# Fitting a minibinder to RNA 2',3'-cyclic phosphodiesterase

This site on RNA 2',3'-cyclic phosphodiesterase posed a problem of mixed chemistry. Charged side chains lay beside aromatic rings, aliphatic patches and histidines, so a binder had to cover nonpolar surface without leaving polar groups cut off from both water and partners.

Target sequence: MRLFLALTPPLAFRQRLGALADRLQAELGGRRIPDTNLHLTLAFLGEQDSETSERLTAWLHNLEVFPSSLELDHLGQFTRPGIVWIGPQHPPDTLLELRAGLSRTLSSMGIAHQPHRHFMPHISLLRKVHSPVLQATHLPEGGLRWHYDQVHLVQSTLTSTGSHYLCLASSTLSRR

Starting minibinder, 75 residues: MSRELFEAMDDVYEDAVDLGDVNKDEFFNVLLELAPDYEEEVEELREKFAGYDDEEFQKKIEKFLDEVEAELDRQ

A model of the two together, with the target as the first chain:
């Protein structure tokens, strides 16, 4: 099964991202990323067997993620797929440290991943946008602030109808 | 190349870019799963890119997809 580790927006923040994505689609065209697919990838793990998935689940159940925030204040694009995304202009140290800690743990578990690749945190909002003119006025005043406190293990399946995501496990909430 | 295989490759590339960096072996493995009727063509493509690491592959596959799309649109 194809696995990745991610932050996923809670319902209220997901609705704000969805509203932004709808507004951007009206101005730029393209196809809307479904609300249920909105996420920020921390590490892509590729194809993994069920034993590795179980090991990751057990580890994740004992992982405590300190509540943190991330300001989403930059719009960008991946040109070939025409993906329009939102992310931090300057990723905060707490996010970078979380990513680095996950990478060290994956390495210690012998799980293949790409620890040396440039980490560029983003949430995809639209796809198949051709030649967009991205402007600062496309962002809401003051940007979007995301509060997160969990990391999720997600299974990705690509079919002719698109990408389908299934959350397999989540890190433990730090509160009772 | 058929338009069906091209569209499968383009979808795999989009998925790979969105989830992280493009991995060559993963790209072709997912492509075989998405387009099983094209196994021979996919293996020929895998050989075409065999000499590239993942960073080189990402640049090369993007250019290749652009060229194939342009050719298909001329037909």
């Amino acid at each position: 099964m194809r696995l990745f580790l991610a932050l996923t927006p809670p319902l209220a923040f997901r609705q704000r991202l969805g509203a932004l994505a709808d507004r951007l689609q009206a101005e730029l065209g393209g196809r809307r990323i479904p609300d249920t697919n909105l996420h920020l990838t921390l590490a892509f793990l590729g194809e993994q067997d069920s034993e590795t998935s179980e090991r990751l689940t057990a580890w994740l159940h004992n992982l405590e993620v300190f509540p943190s925030s991330l300001e989403l204040d930059h719009l960008g694009q991946f040109t070939r797929p025409g993906i329009v995304w939102i992310g931090p202009q300057h990723p905060p140290d707490t996010l970078l440290e979380l990513r680095a800690g996950l990478s060290r743990t994956l390495s210690s578990m012998g799980i293949a991943h790409q620890p040396h690749r440039h980490f560029m945190p983003h949430i995809s909002l639209l796809r198949k946008v051709h030649s967009p003119v991205l402007q600062a006025t496309h962002l809401p005043e003051g940007g979007l602030r995301w509060h997160y406190d969990q990391v999720h293990l997600v299974q990705s399946t690509l079919t002719s109808t698109g990408s389908h995501y299934l959350c397999l496990a989540s890190s433990t909430l730090s509160r009772r | 190349m058929s338009r069906e295989l091209f569209e499968a490759m383009d979808d795999v590339y989009e998925d790979a870019v969105d989830l992280g960096d493009v991995n060559k072996d993963e790209f072709f493995n997912v492509l075989l799963e998405l387009a099983p009727d094209y196994e021979e063509e996919v293996e020929e493509l895998r050989e075409k890119f065999a000499g590239y690491d993942d960073e080189e592959f990402q640049k090369k596959i993007e250019k290749f997809l652009d060229e194939v799309e342009a050719e298909l649109d001329r037909q």

All structures and effects on binding were computed with a model, and none was measured. Each variant was made from, and compared with, the best design so far, called the incumbent.

## Helix 1 and its nonpolar neighbours

V17W, in helix 1, was predicted to bind more weakly than the starting design. Like valine, tryptophan lay against target F78 and P81, and it added a backbone hydrogen bond to target H122. Binder D18, however, lost its contacts with target I83 and H122 and bonded to H39 and T41 instead, suggesting that the large ring displaced its neighbour.

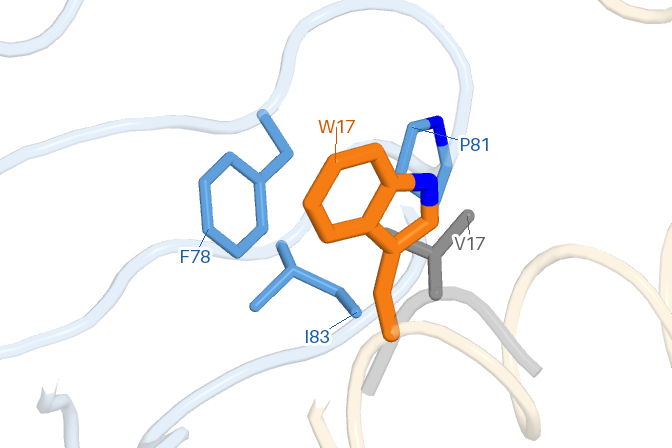
V17W beside target F78, P81 and I83, with the old side chain gray, the new one orange and target residues blue. Here and below, any dashes link polar atoms that lie close in one sampled model; a bond that most other predictions lack is treated as absent in the text.

L19I also underperformed in silico. Leucine, at the end of helix 1, had touched target F4 and F44; isoleucine kept F44 and gained a backbone hydrogen bond to target T41, but lost F4. Binder D18 again changed partners. Branching nearer the backbone probably fitted this aromatic patch less well.

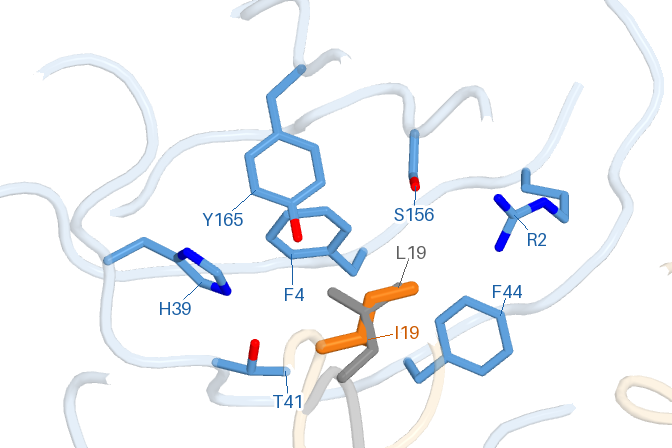
L19I near target F4, T41 and F44.

The helix 1 substitution V12W was predicted to diminish binding sharply. Either side chain reached target L158, but in helix 2, binder V30 lost target R2 and binder L34 lost target T159. The extra bulk may have disturbed the seating of that helix.

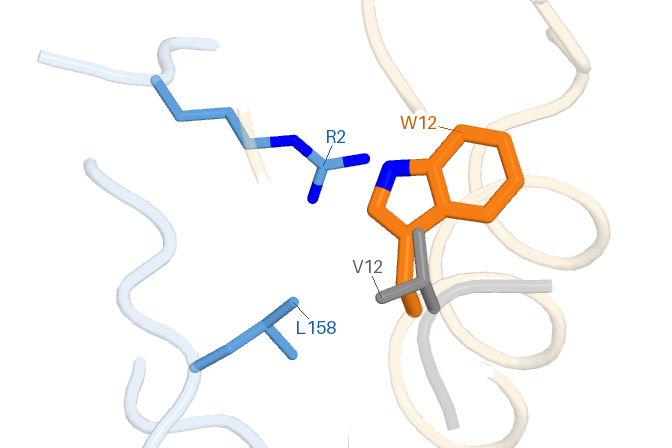
V12W with target R2 and L158.

D11Y+E69Y was predicted to bind more weakly. In helix 1, aspartate had only grazed target K128 and L158, whereas tyrosine met L158 and G162 and hydrogen-bonded to the G162 backbone. In helix 4, E69Y removed a salt bridge to target R80 and supplied no lasting replacement. That loss may have outweighed the gains, although the substitutions were not tested separately.

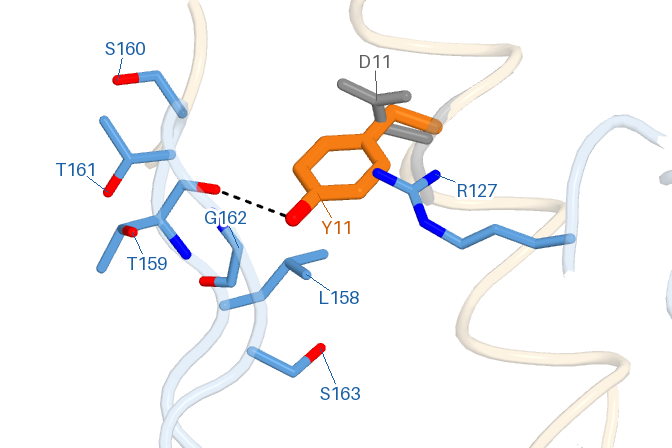
D11Y beside target L158 and G162.

## Helix 2 and the turn leading into it

E33K, in helix 2, was predicted to boost binding and became the incumbent. Glutamate had placed a negative charge near target E47, while lysine formed a salt bridge with it. Exchanging repulsion for attraction was the likely benefit.

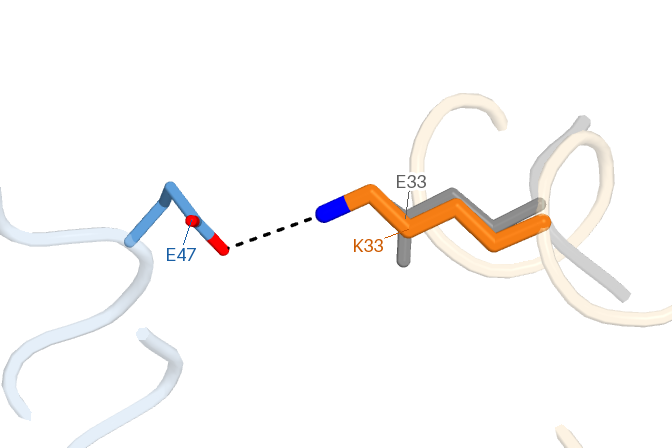
E33K opposite target E47.

Against this new incumbent, L19V+G20Y underperformed badly in silico. The shorter valine retained target F44 but lost F4. In the adjoining loop, glycine had scarcely met target Q114; tyrosine made a backbone hydrogen bond there and reached target F78 and M120. Binder V30 also lost target L158. Either the missing F4 contact or the loss of glycine's backbone freedom could have been costly.

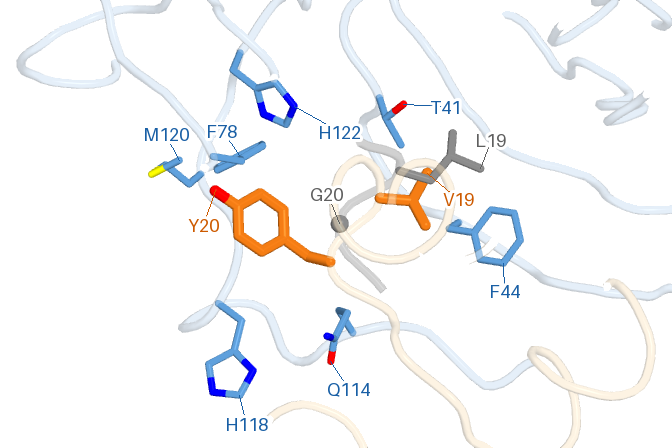
L19V+G20Y among target F44, F78, Q114 and M120.

Much weaker binding was predicted for L34H+E62Q. In helix 2, leucine had covered target L158 and T159, but the more polar histidine kept only L158, which binder V30 no longer reached. In helix 4, glutamine still rested against target R80, now without a complementary charge. Poorer packing and weaker electrostatic attraction were both plausible causes.

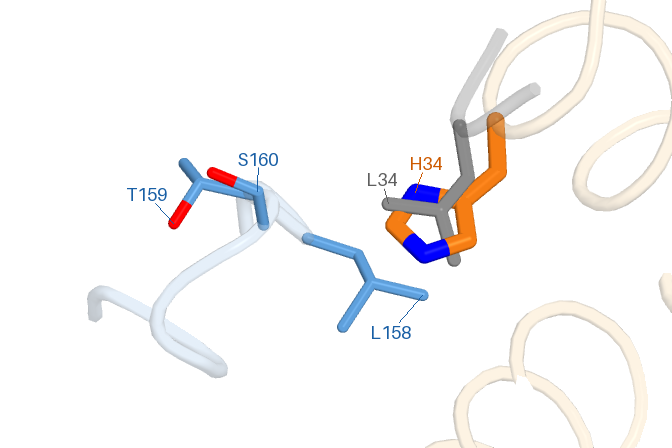
L34H near target L158, T159 and S160.

D21W, in the loop after helix 1, outperformed the incumbent in silico and was carried forward with E33K. Aspartate had contacted target F44 and Q114, hydrogen-bonding to the latter. Tryptophan gave up that bond but spread across target F44, A112, H113 and Q114, while binder E26 gained a hydrogen bond to the backbone of target E47. The broader coverage apparently outweighed the loss of contacts from binder V12 and V30 to target L158.

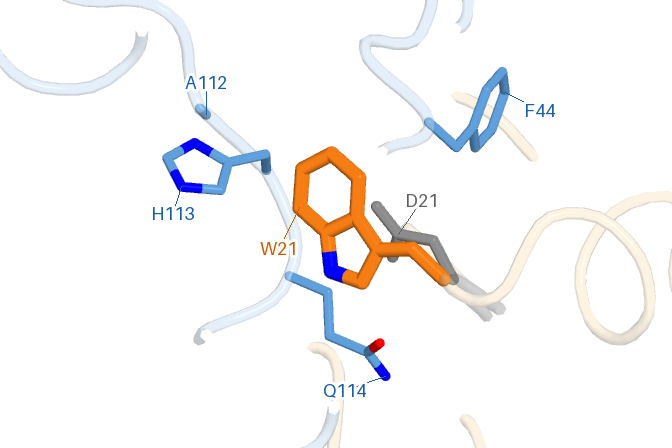
D21W against target F44, A112, H113 and Q114.

W21F+E26D left predicted binding essentially unchanged and was not adopted. Phenylalanine kept the tryptophan's partners except target A112. In helix 2, aspartate preserved the salt bridge to target R2 and the F44 contact, but lost the close packing against R2 and the bond to the E47 backbone. Binder V30 regained target L158. Both substitutions may have been tolerated, or their effects may have cancelled.

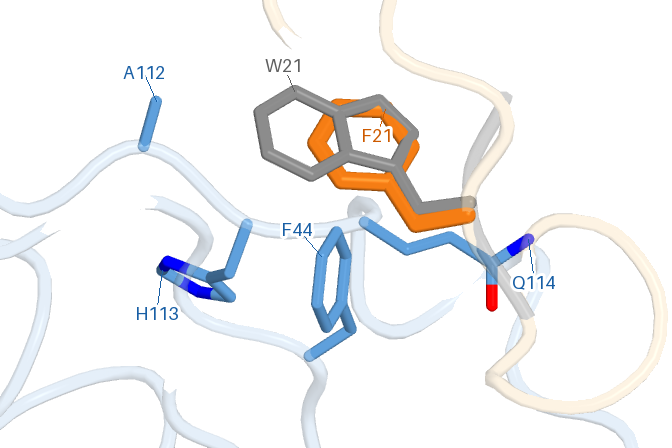
W21F with target F44, A112, H113 and Q114.

E26T was predicted to diminish binding. Threonine still touched target F44 but lost both the R2 interaction and the bond to the E47 backbone. A short, neutral side chain cannot form a salt bridge, so the result suggested that an acid was useful here.

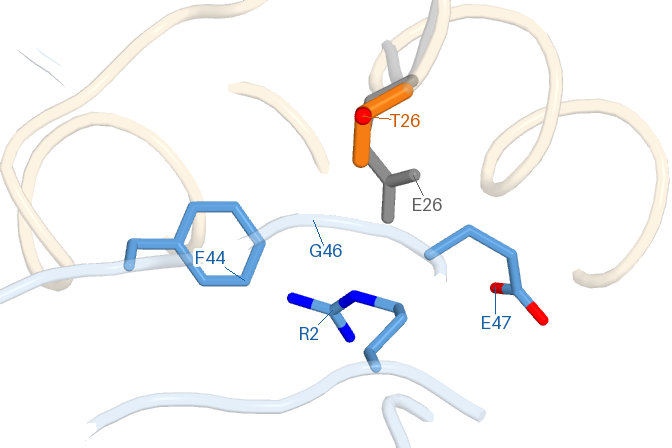
E26T near target R2, F44 and E47.

L19E likewise underperformed in silico. Glutamate kept target F44 and formed hydrogen bonds to H39 and T41, but lost F4, as isoleucine and valine had. The new bonds probably could not repay the lost packing and the cost of drawing a carboxylate out of water.

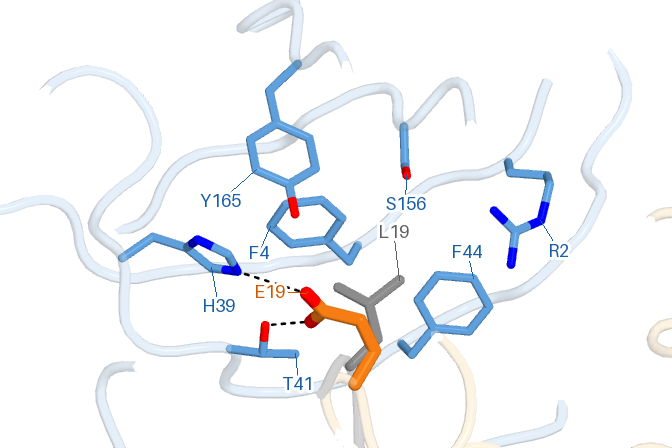
L19E among target F4, H39, T41 and F44.

## An outer loop and the face toward the basic patch

D53N made no appreciable difference to predicted binding, and the incumbent stayed. Neither side chain at this binder loop position made a persistent contact with the target.

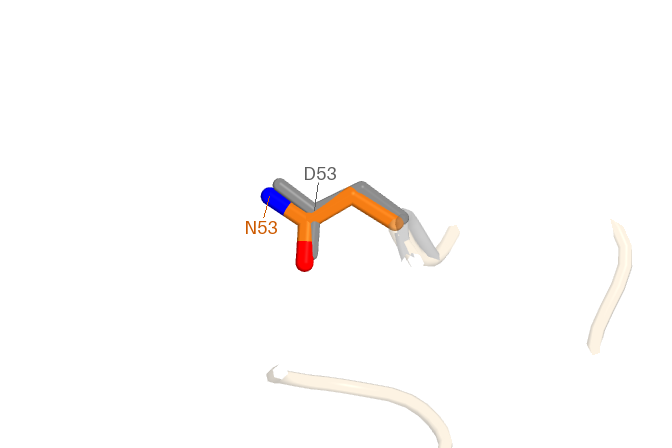
D53N, with no target residue close enough to draw.

D10A+E14K, both in helix 1, was predicted to bind far more weakly. Binder D10 had formed salt bridges with target R80 and K128, and binder E14 with R127 and K128. All disappeared, and lysine kept only target P81 from the former P81, I83 and R127 packing. A new bridge from binder E55 to target R117 did not compensate. Removing acids and adding a positive charge beside this basic patch probably spoiled its charge complementarity.

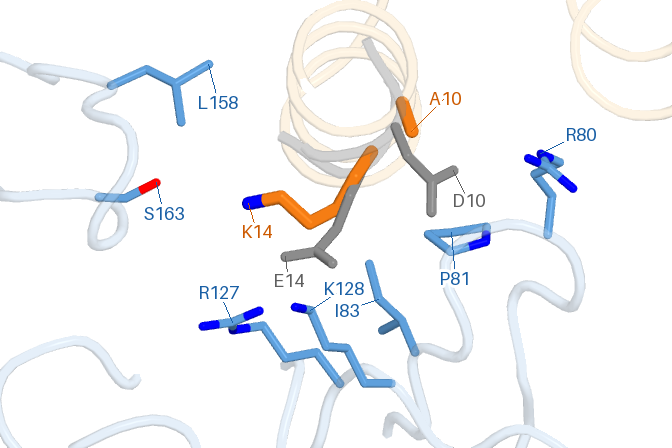
D10A+E14K facing target R80, P81, R127 and K128.

E14I alone was also predicted to diminish binding. Isoleucine lay against target P81, I83, R127 and K128, so packing survived, but the glutamate's salt bridges vanished, as did the bridge from binder D10 to target K128. This pointed more directly to a need for negative charge at position 14.

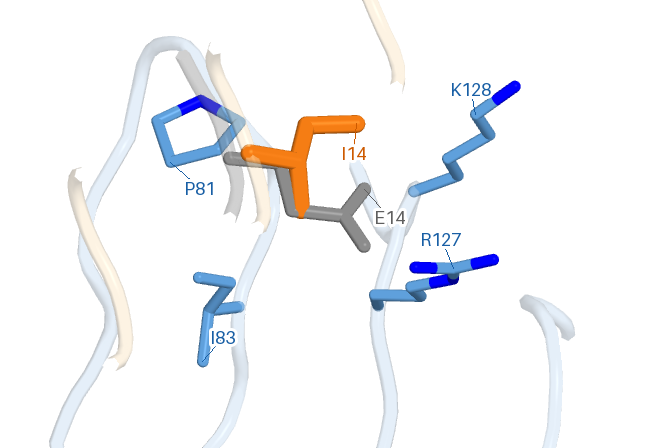
E14I beside target P81, I83, R127 and K128.

Another helix 1 variant, F6D+Y13F, underperformed by a wide margin in silico. Binder F6 had only brushed target R80, and aspartate made no stable contact. Phenylalanine at position 13 kept target R80 and added P81. Elsewhere, binder D15 and G20 lost hydrogen bonds to target S163 and Q114, respectively, and binder V17 lost target P81. The local contacts did not explain so large a drop; a disturbed fold or shifted helix was possible.

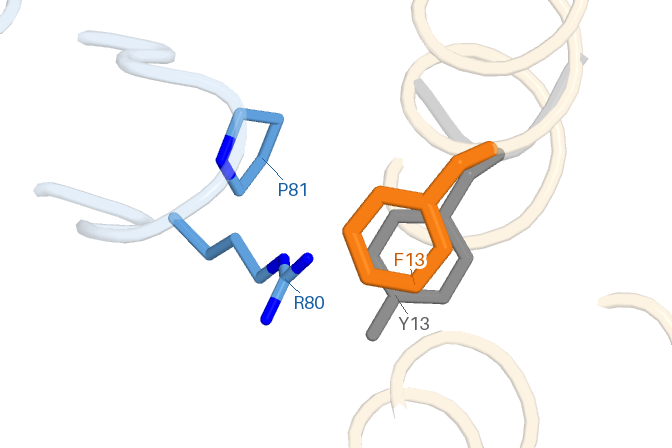
Y13F next to target R80 and P81.

## The surface around target R2

A16Q+E26D was predicted to bind more tightly and became the incumbent. In helix 1, alanine had made no steady contact, and glutamine only just reached target R2. Aspartate at position 26 kept the R2 salt bridge and the packing against target R2 and F44, though not the bond to the E47 backbone. Binder V30 recovered target L158. These modest changes did not clearly explain the gain, and neither substitution was tested alone.

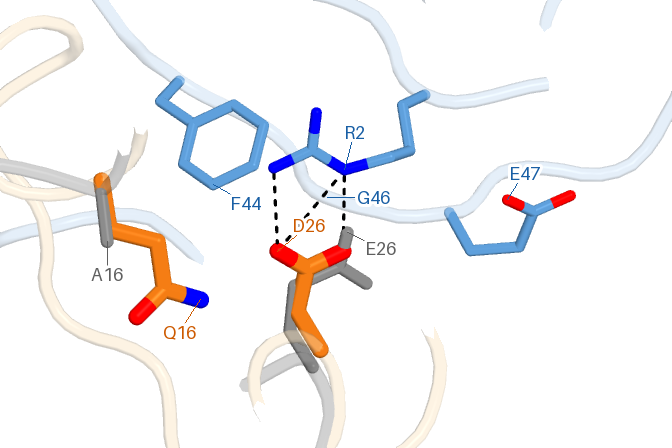
A16Q+E26D near target R2, F44 and E47.

Weaker binding was predicted for V30D+E69Y. In helix 2, valine had touched target R2 and L158; aspartate formed a salt bridge with R2 but lost L158. Binder D26 left target R2 and F44 for G46 and the E47 backbone, and binder K33 regained a lapsed bridge to target E47. The acids may have competed for one arginine, but E69Y also removed its bridge to target R80, so the cause remained uncertain.

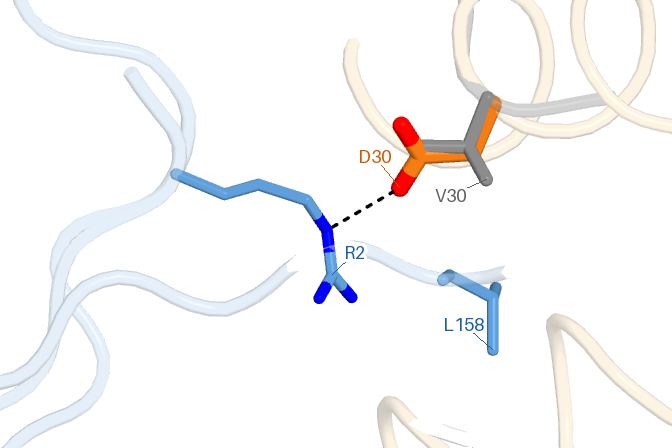
V30D with target R2 and L158.

## The whole interface

The best design combined A16Q+D21W+E26D+E33K and was predicted to bind far more tightly than the start, with a confidently modelled interface.

Final sequence: MSRELFEAMDDVYEDQVDLGWVNKDDFFNVLLKLAPDYEEEVEELREKFAGYDDEEFQKKIEKFLDEVEAELDRQ

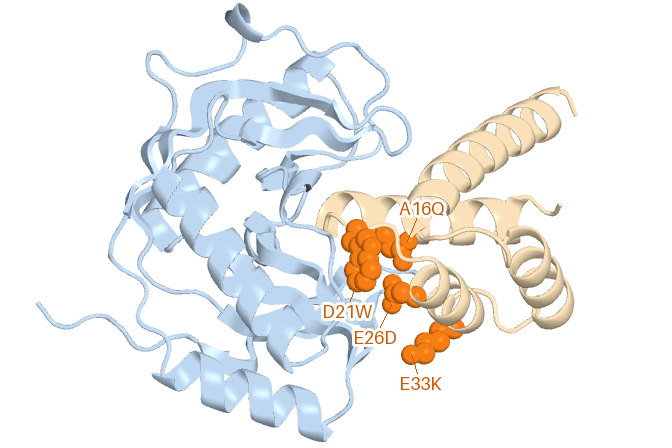
The final complex, with the target pale blue, the binder pale orange and side chains that differ from the start as orange spheres.

The predictions favored acids facing the target's basic residues. Binder D10, D11, E14, D66 and E69 paired with the patch formed by target R80, R127 and K128, while binder D15 and D26 paired with target R2. Single substitutions supported this most directly at positions 14 and 26. Near target E47, position 33 did better with lysine. Its salt bridge was absent from the final model, so relief of repulsion may have mattered more than the pairing.

Among the nonpolar contacts, the predictions favored leucine at binder position 19, reaching target F4 and F44, and an aromatic ring at position 21, over target F44, H113 and Q114. The best design also kept compact valines at 12, 17 and 30, leucine at 34, and hydrogen bonds from binder D18 to target H122 and S124.

The changes to avoid, on these predictions, were tryptophan at 12 or 17, replacements for L19 that lost target F4, and removal of the acids facing basic residues. Binder F6, Y13, G20, L34 and E62 also deserved caution, although they were changed only in paired substitutions. New contacts often failed to help when established ones were lost, so each substitution had to be judged along with its effects on its neighbours.